Side-chain edits in a minibinder against FlgC

The target is the bacterial flagellar basal-body rod protein FlgC.

Target sequence: MSFNVSLKIAAEGLNAERIRMNVISSNLANINTDNAGNGLPYVKKEPLFKTTSFGNYFGVEVDKIENANHPFTLKYDPSNPLANRAGYVKIPNISSIRELVNMISATRAYQADAQVIAESKAMSQTSLKI

Starting binder sequence: MDPVFVKLMLAVTAAKNEEERDKAFEALEDYVRQNPDDEEMKRDAEMMRTYVEFKNETDREEERARRRQ

Structure prediction before any mutation:
């Protein structure tokens, strides 16, 4: 794999994991948002990834950010103005533990790509000293 | 996963600014020091440090962008 291709793949990965961390952070910040300004809860977001080509090698980028499947669940909260007749309100269907696990995973991937970029810079500087 | 550690991690992610986030992370680090044999907790705390650094830098970039408008 050539030096320039390795750097481009790592840079795409870094950007993709940056977006993933931001989406997870937004989901966690809104885990209790039962009214996002339209009478509905915050809708959990998920990034959709696609592959990119660099000759015989492949990278990854974010294609779009989409709404999660089954974005809401029910919580009994009869004092809430948004509660239905049975006393239930829609809340975001976000698992805090799952999002934290996903955050840890995204951070590891981010660090791995950052390390590739740091190594590529060191190799480039060494080549210039010959 | 340790439920106190989970609450500390959630406090870090819930922080609204760099000052609150750094304080929440200090509390998380203090708890990790109280559990020195838990290697998984140490590794997860290292990842949370990376998250804190990332989020603090993102907040600074957003503030700089607002000031240019």
């Amino acid at each position: 794999m050539s030096f320039n291709v390795s750097l481009k793949i790592a840079a795409e990965g870094l950007n993709a994991e940056r977006i993933r961390m931001n989406v997870i952070s937004s989901n966690l910040a809104n885990i209790n948002t039962d009214n996002a300004g339209n009478g509905l809860p915050y809708v959990k977001k998920e990034p959709l990834f696609k592959t990119t080509s660099f000759g015989n090698y492949f990278g990854v980028e974010v294609d779009k950010i989409e709404n999660a499947n089954h974005p809401f669940t029910l919580k009994y909260d009869p004092s809430n103005p948004l509660a239905n007749r049975a006393g239930y309100v829609k809340i975001p269907n976000i698992s805090s533990i799952r999002e934290l696990v996903n955050m840890i995973s995204a951070t590891r991937a981010y660090q791995a790509d950052a390390q590739v970029i740091a190594e590529s810079k060191a190799m480039s500087q060494t080549s210039l000293k010959i | 996963m340790d439920p106190v550690f989970v609450k500390l991690m959630l406090a870090v992610t819930a922080a609204k600014n760099e000052e609150e986030r750094d304080k929440a992370f200090e509390a998380l680090e203090d708890y990790v020091r109280q559990n020195p044999d838990d290697e998984e907790m140490k590794r997860d705390a290292e990842m949370m440090r990376t998250y804190v650094e990332f989020k603090n830098e993102t907040d600074r970039e957003e503030e700089r962008a607002r000031r240019r408008q």

All structures and binding outcomes here are computed rather than measured, and they may be mistaken.

1. The first candidate changes binder leucine 10 to methionine and lysine 55 to isoleucine. It should bind less tightly than the starting design, which remains the parent sequence. In the parent, Leu10 on helix 1 rests against target Ser96 and Leu100, while Lys55 on helix 3 grazes target Ser25. The variant cannot be placed reliably on FlgC, and neither edit can be blamed alone.

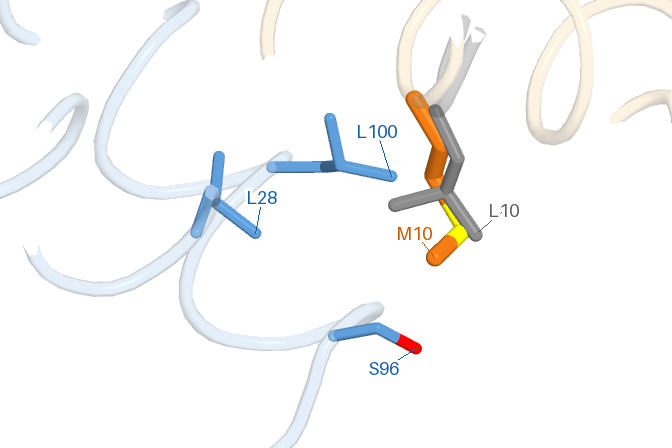
Leucine 10 to methionine, with the old side chain in gray, the new one in orange, and target Leu28, Ser96 and Leu100 in blue. In every panel, a dashed line is a polar contact in that particular model; a bond that most other predictions lack is treated as absent in the text.

2. For alanine 14 to arginine, the predicted binding outlook is positive. Binder Ala14, on helix 1, has no consistent contact with FlgC, whereas arginine lightly touches target Leu28, Ala29, Ile31 and Asn32. The longer side chain probably helps by reaching a surface too distant for a methyl group. Arg14 joins the parent sequence.

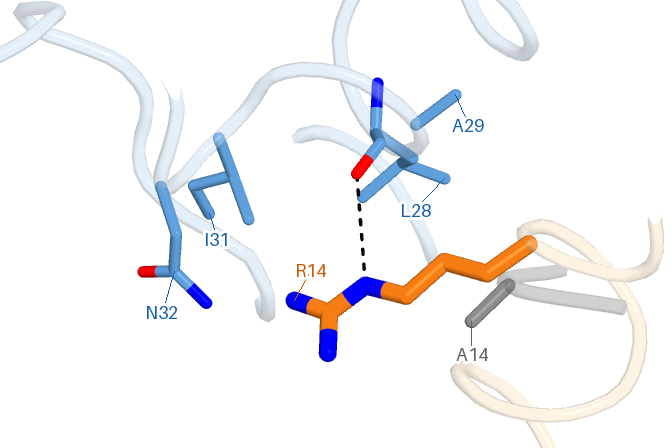
Alanine 14 to arginine, with target Leu28, Ala29, Ile31 and Asn32.

3. Versus the parent sequence, the tyrosine 31 to phenylalanine candidate is predicted to be about an equally good binder. This position lies on binder helix 2, and neither ring makes lasting contact with FlgC, so the lost hydroxyl presumably matters little to the interface. The edit is not kept.

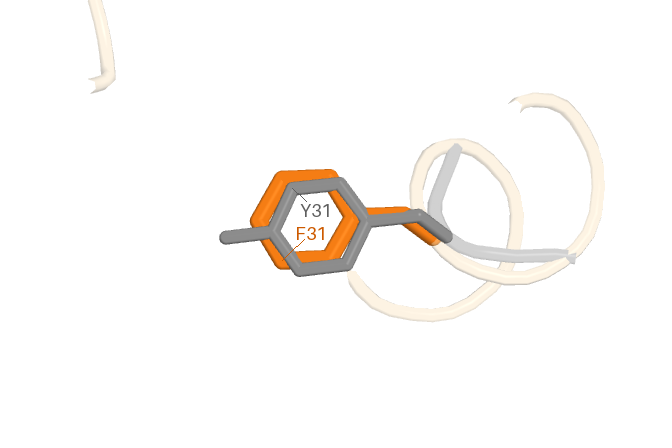
Tyrosine 31 to phenylalanine, with no target residue near enough to draw.

4. Changing tyrosine 51 to leucine looks like a large step backward in predicted binding. Binder Tyr51, on helix 3, hydrogen-bonds to target Ser25 and lies against both that serine and Met103. With leucine, no dependable bound arrangement emerges. Leucine is hydrophobic but has neither ring nor hydroxyl, and this candidate cannot separate the two losses. The parent keeps tyrosine.

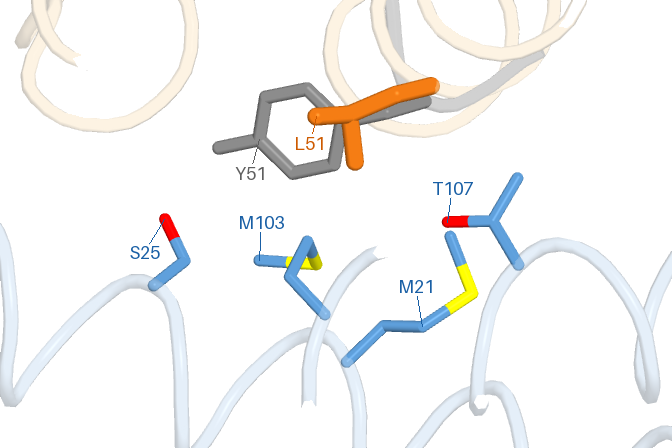
Tyrosine 51 to leucine, with target Met21, Ser25, Met103 and Thr107.

5. With arginine 14 to tyrosine, the modelled hold on the target is far looser than the parent's. Binder Arg14 brushes target Leu28, Ala29, Ile31 and Asn32, but the tyrosine variant's placement is uncertain. Since even alanine is tolerated here, lost contact seems an incomplete explanation: a rigid ring may not fit where a flexible chain can. Arg14 stays.

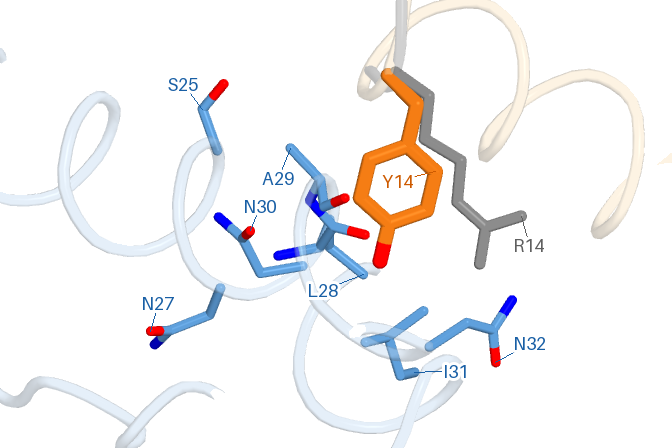
Arginine 14 to tyrosine, overlaid on the parent's pose, with target Ser25 and Asn27 through Asn32.

6. The lysine 55 to aspartate candidate should bind much less tightly than the parent sequence. Binder Lys55 only skims target Asn22 and Ser25, yet replacing it leaves no trustworthy model of the complex. Such light contacts do not explain so large an effect, though charge reversal or aspartate's low helix propensity might contribute. The edit is dropped.

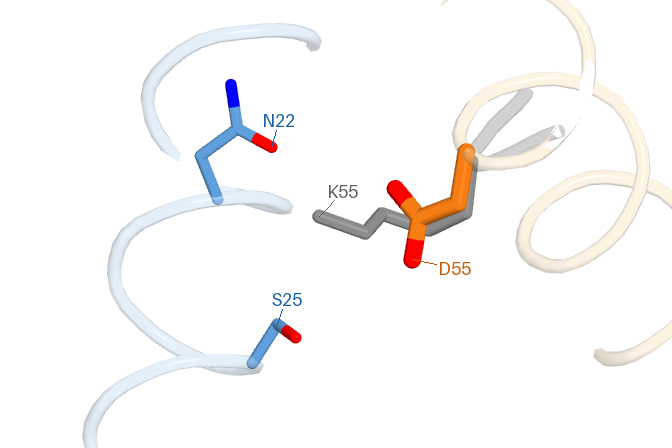
Lysine 55 to aspartate, superimposed on the parent's pose, with target Asn22 and Ser25.

7. For valine 6 to arginine together with leucine 10 to lysine, the predicted binding outlook is strongly negative. Binder Val6 meets target Ile97, and binder Leu10 meets target Ser96 and Leu100. The variant has no reliable docking position. Placing charges against this largely nonpolar patch is probably costly, although each edit's share is unknown. Neither is kept.

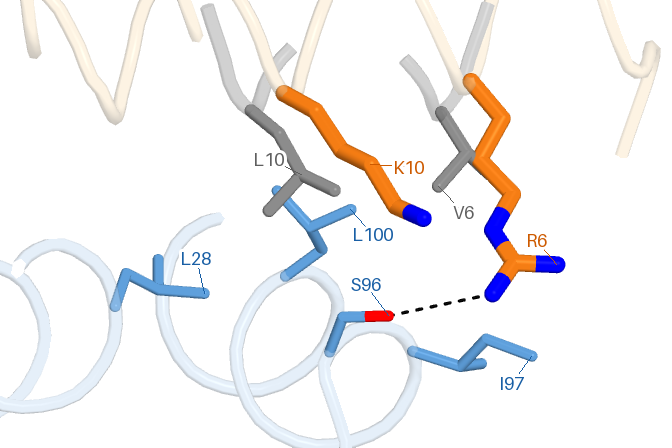
Valine 6 to arginine and leucine 10 to lysine, with target Leu28, Ser96, Ile97 and Leu100.

8. This candidate combines threonine 13 to tyrosine with phenylalanine 54 to glutamate. Versus the parent sequence, it is expected to be the weaker binder by far. Binder Thr13 sits against target Leu28, while binder Phe54 covers target Arg18, Met21, Asn22 and Tyr110. The new contacts cannot be assigned with confidence. Crowding at position 13, loss of the ring at 54, or both could be responsible. The parent is unchanged.

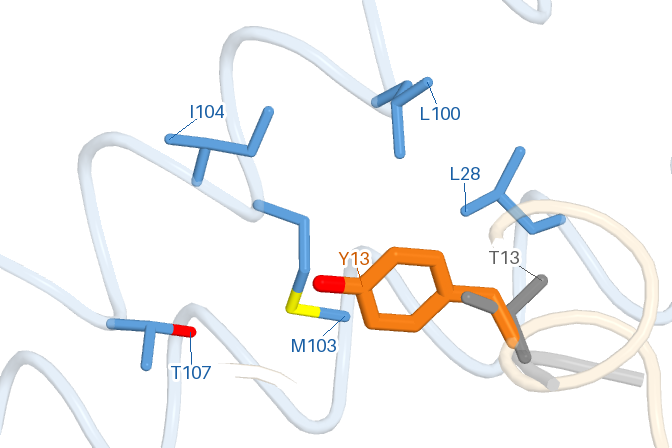
Threonine 13 to tyrosine, with target Leu28, Leu100, Met103, Ile104 and Thr107.

9. Threonine 58 to glutamine looks like an improvement in predicted binding. Binder Thr58, on helix 3, has no regular partner, whereas the longer glutamine hydrogen-bonds to target Asn22. A salt bridge between binder Glu61 and target Arg18 disappears, but the new bond apparently outweighs that loss. Gln58 is carried forward.

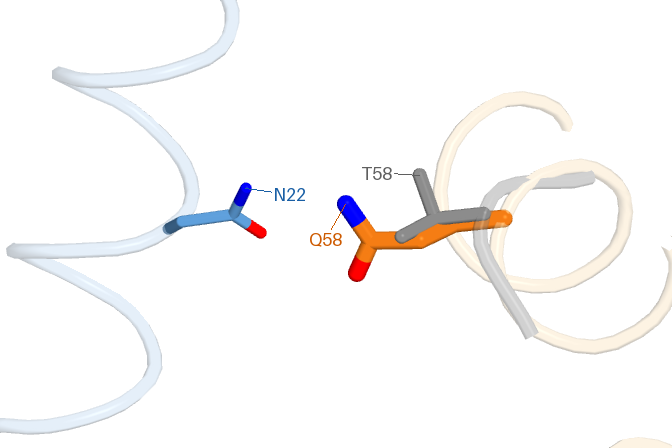
Threonine 58 to glutamine, with target Asn22.

10. Judged against the parent sequence, the phenylalanine 54 to tryptophan candidate has a looser computed hold. Binder Phe54 contacts target Arg18, Met21 and Asn22; tryptophan keeps the latter two but loses Arg18. Being aromatic is seemingly not enough, and the larger ring may match this surface less well. Phe54 stays.

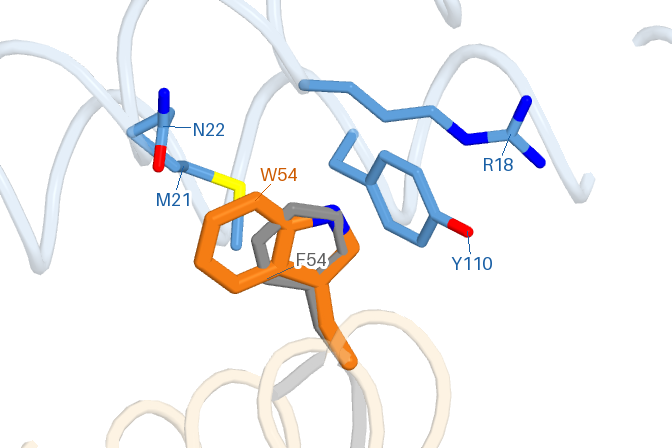
Phenylalanine 54 to tryptophan, with target Arg18, Met21, Asn22 and Tyr110.

11. The candidate with methionine 47 to serine and tyrosine 51 to phenylalanine should bind much more tightly than the parent sequence. Binder Met47, on helix 3, lies across target Ile104, Thr107 and Arg108. Serine retains the Ile104 contact, makes a backbone hydrogen bond with Thr107 and hydrogen-bonds to Arg108. That target arginine also gains a salt bridge with binder Asp44, though it now lies near the like charge of binder Arg43. Binder Phe51 gives up the hydrogen bond to target Ser25 but still touches Ser25 and Met103, suggesting that the ring matters more than the hydroxyl. Neither edit can take sole credit, and both enter the parent sequence.

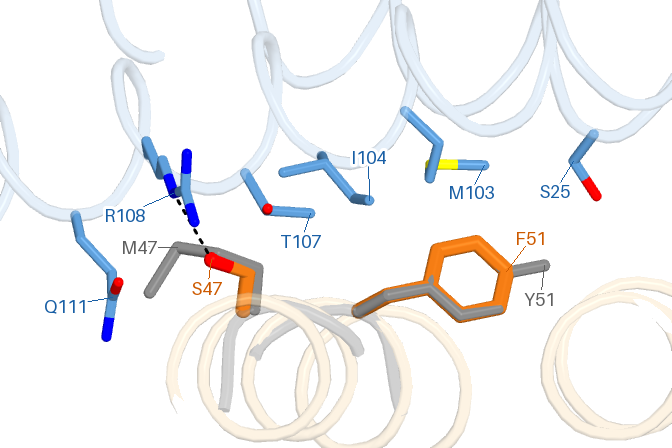
Methionine 47 to serine and tyrosine 51 to phenylalanine, with target Ser25, Met103, Ile104, Thr107, Arg108 and Gln111.

12. For methionine 48 to isoleucine with phenylalanine 54 to aspartate, the computed binding outlook is strongly negative. Either residue at binder position 48 makes only glancing contact around target Met103 and Ile104. Binder Asp54 forms a salt bridge with target Arg18 but loses the ring's contacts with target Met21 and Asn22. The charge pair probably cannot replace that packing, although the edit at 48 may also contribute. Both are discarded.

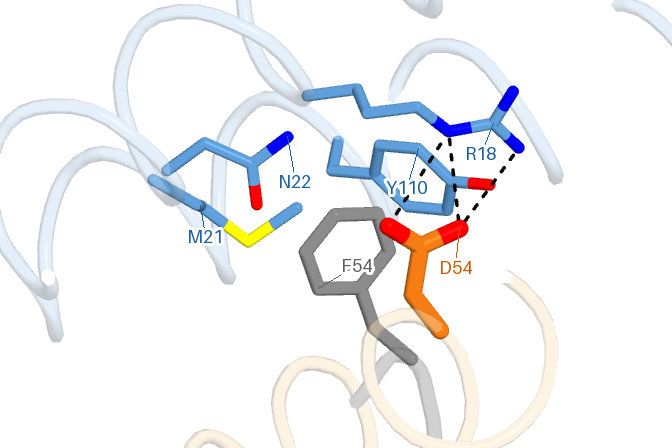
Phenylalanine 54 to aspartate, with target Arg18, Met21, Asn22 and Tyr110.

13. This candidate pairs arginine 43 to aspartate with serine 47 to threonine. Versus the parent sequence, it is predicted to be the stronger binder. Binder Asp43, on helix 3, hardly contacts target Arg108, but removing the neighboring positive charge plausibly relieves repulsion. Binder Thr47 keeps the hydrogen bond to Arg108 and, with an extra methyl group, fits against target Ile104, Thr107 and Arg108. Binder Met48 also settles against target Met103, and binder Phe54 against target Tyr110. Both edits are carried forward, their separate effects unresolved.

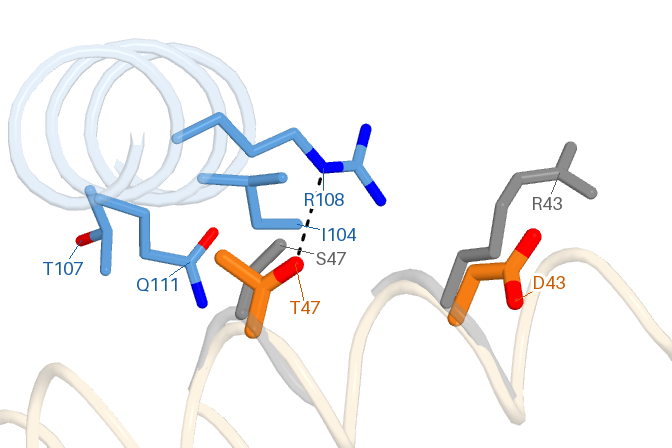
Arginine 43 to aspartate and serine 47 to threonine, with target Ile104, Thr107, Arg108 and Gln111.

14. Threonine 13 to phenylalanine looks like a major setback for modelled binding. Binder Thr13 contacts target Leu28, and the ring extends this to target Leu100 and Met103. However, binder Met9 loses target Ile104, and binder Met48 loses target Met103. The bulky ring appears to gain its contacts at its neighbors' expense, consistent with the possible crowding by tyrosine in candidate 8. Thr13 stays.

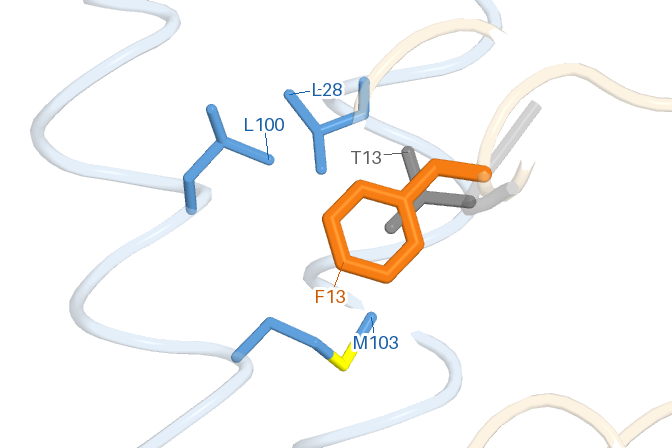
Threonine 13 to phenylalanine, with target Leu28, Leu100 and Met103.

15. With valine 6 to isoleucine and leucine 10 to aspartate, the predicted hold on FlgC is far looser than the parent's. Binder Ile6 still meets target Ile97, but binder Asp10 trades close packing with target Ser96 and Leu100 for faint contact with Leu28 and Leu100. Binder Thr13 picks up target Leu100 and Met103, while binder Met48 shifts from target Met103 to Ile104. A carboxylate facing leucines is the likelier culprit, though it is not tested alone. Neither edit is kept.

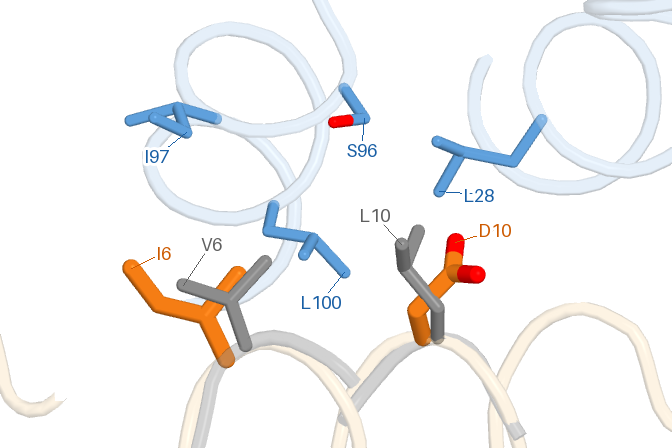
Valine 6 to isoleucine and leucine 10 to aspartate, with target Leu28, Ser96, Ile97 and Leu100.

16. The leucine 10 to tyrosine candidate should bind less tightly than the parent sequence. Tyrosine leaves target Ser96 and Leu100 for Leu28 and Ile31. Binder Met48 gains target Ile104, but binder Val6, Arg14 and Asp44 lose their packing with target Ile97, Leu28 and Ile104, respectively. The ring seems unable to occupy leucine's place, and so unsettles the surrounding interface. Leu10 is retained.

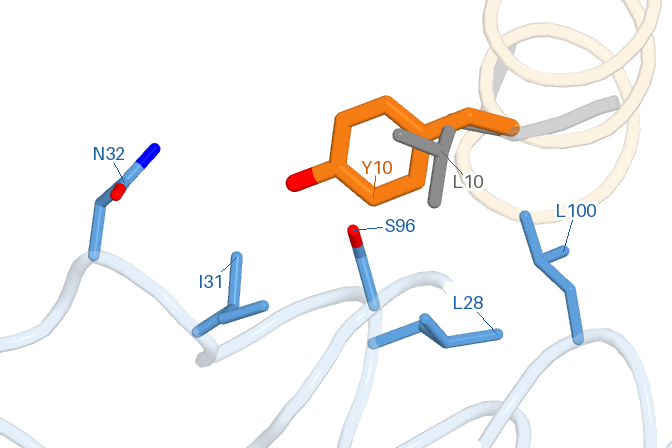
Leucine 10 to tyrosine, with target Leu28, Ile31, Asn32, Ser96 and Leu100.

17. For glutamate 46 to tyrosine with phenylalanine 54 to aspartate, the expected effect on binding is strongly negative. Binder position 46 only grazes target Gln111 with either side chain. Binder Asp54 forms a salt bridge with target Arg18 and a hydrogen bond with target Tyr110, and binder Gln58 now touches Arg18. Yet position 54 again loses target Met21 and Asn22. This repetition points toward the missing ring, although aspartate is never tested alone here. The parent stands.

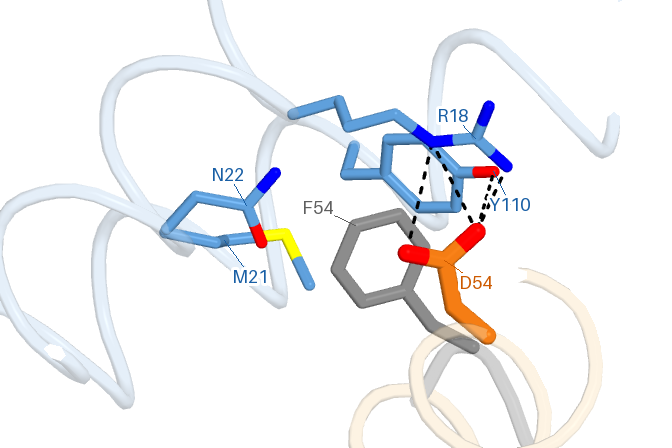
Phenylalanine 54 to aspartate, shown beside target Arg18, Met21, Asn22 and Tyr110.

18. Phenylalanine 51 to arginine looks like a large step backward in predicted affinity. Binder Phe51 rests on target Met103, and the arginine variant yields no convincing complex. A charged side chain probably suits that methionine poorly. Together with the leucine result, this suggests a preference for an aromatic ring. The edit is dropped.

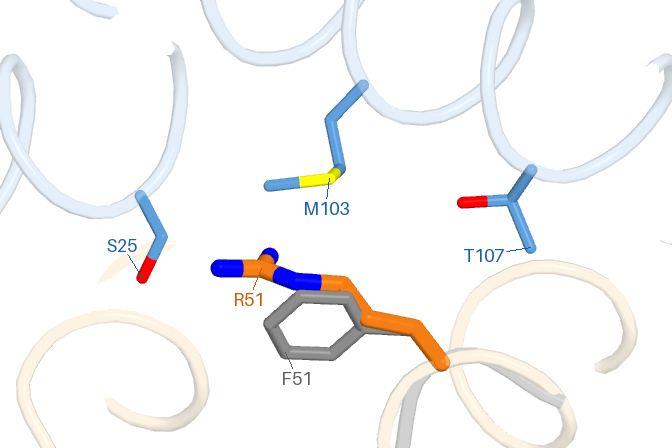
Phenylalanine 51 to arginine, overlaid on the parent's pose, with target Ser25, Met103 and Thr107.

The best design overall is candidate 13, which has a confidently modelled interface and is predicted to bind far better than the start. It carries alanine 14 to arginine, arginine 43 to aspartate, methionine 47 to threonine (by way of serine), tyrosine 51 to phenylalanine and threonine 58 to glutamine.

Final binder sequence: MDPVFVKLMLAVTRAKNEEERDKAFEALEDYVRQNPDDEEMKDDAETMRTFVEFKNEQDREEERARRRQ

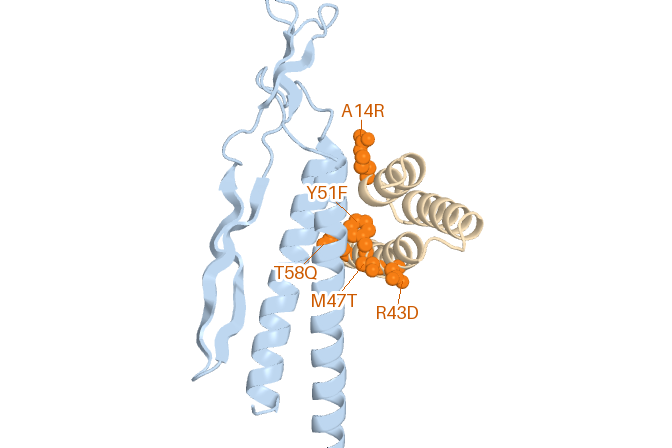
The whole final complex, with the target in pale blue, the binder in pale orange and side chains that differ from the start as orange spheres.

The predictions favor a binder that meets FlgC's helices with its own helices 1 and 3. On helix 1, nonpolar Val6, Met9 and Leu10 cover the target patch of Ile97, Leu100 and Ile104. Beside target Leu28, the preference is for a compact threonine at binder position 13 and a long, flexible arginine at 14, which hydrogen-bonds to that leucine's backbone in the final model.

On helix 3, the predictions favor phenylalanine at 51, against target Met103, and at 54, against target Arg18, Met21, Asn22 and Tyr110. Polar residues flank these rings. Binder Asp44 and the small, hydroxyl-bearing Thr47 engage target Arg108, binder Thr50 hydrogen-bonds to target Gln111, and binder Lys55 and Gln58 hydrogen-bond to target Asn22.

The predictions disfavor aromatic rings at binder positions 10, 13 and 14, leucine or arginine at 51, tryptophan at 54 and aspartate at 55. With less certainty, because the evidence comes from paired edits, they also argue against charges at 6 and 10, acidic residues at 54, and a positive charge at 43 beside target Arg108.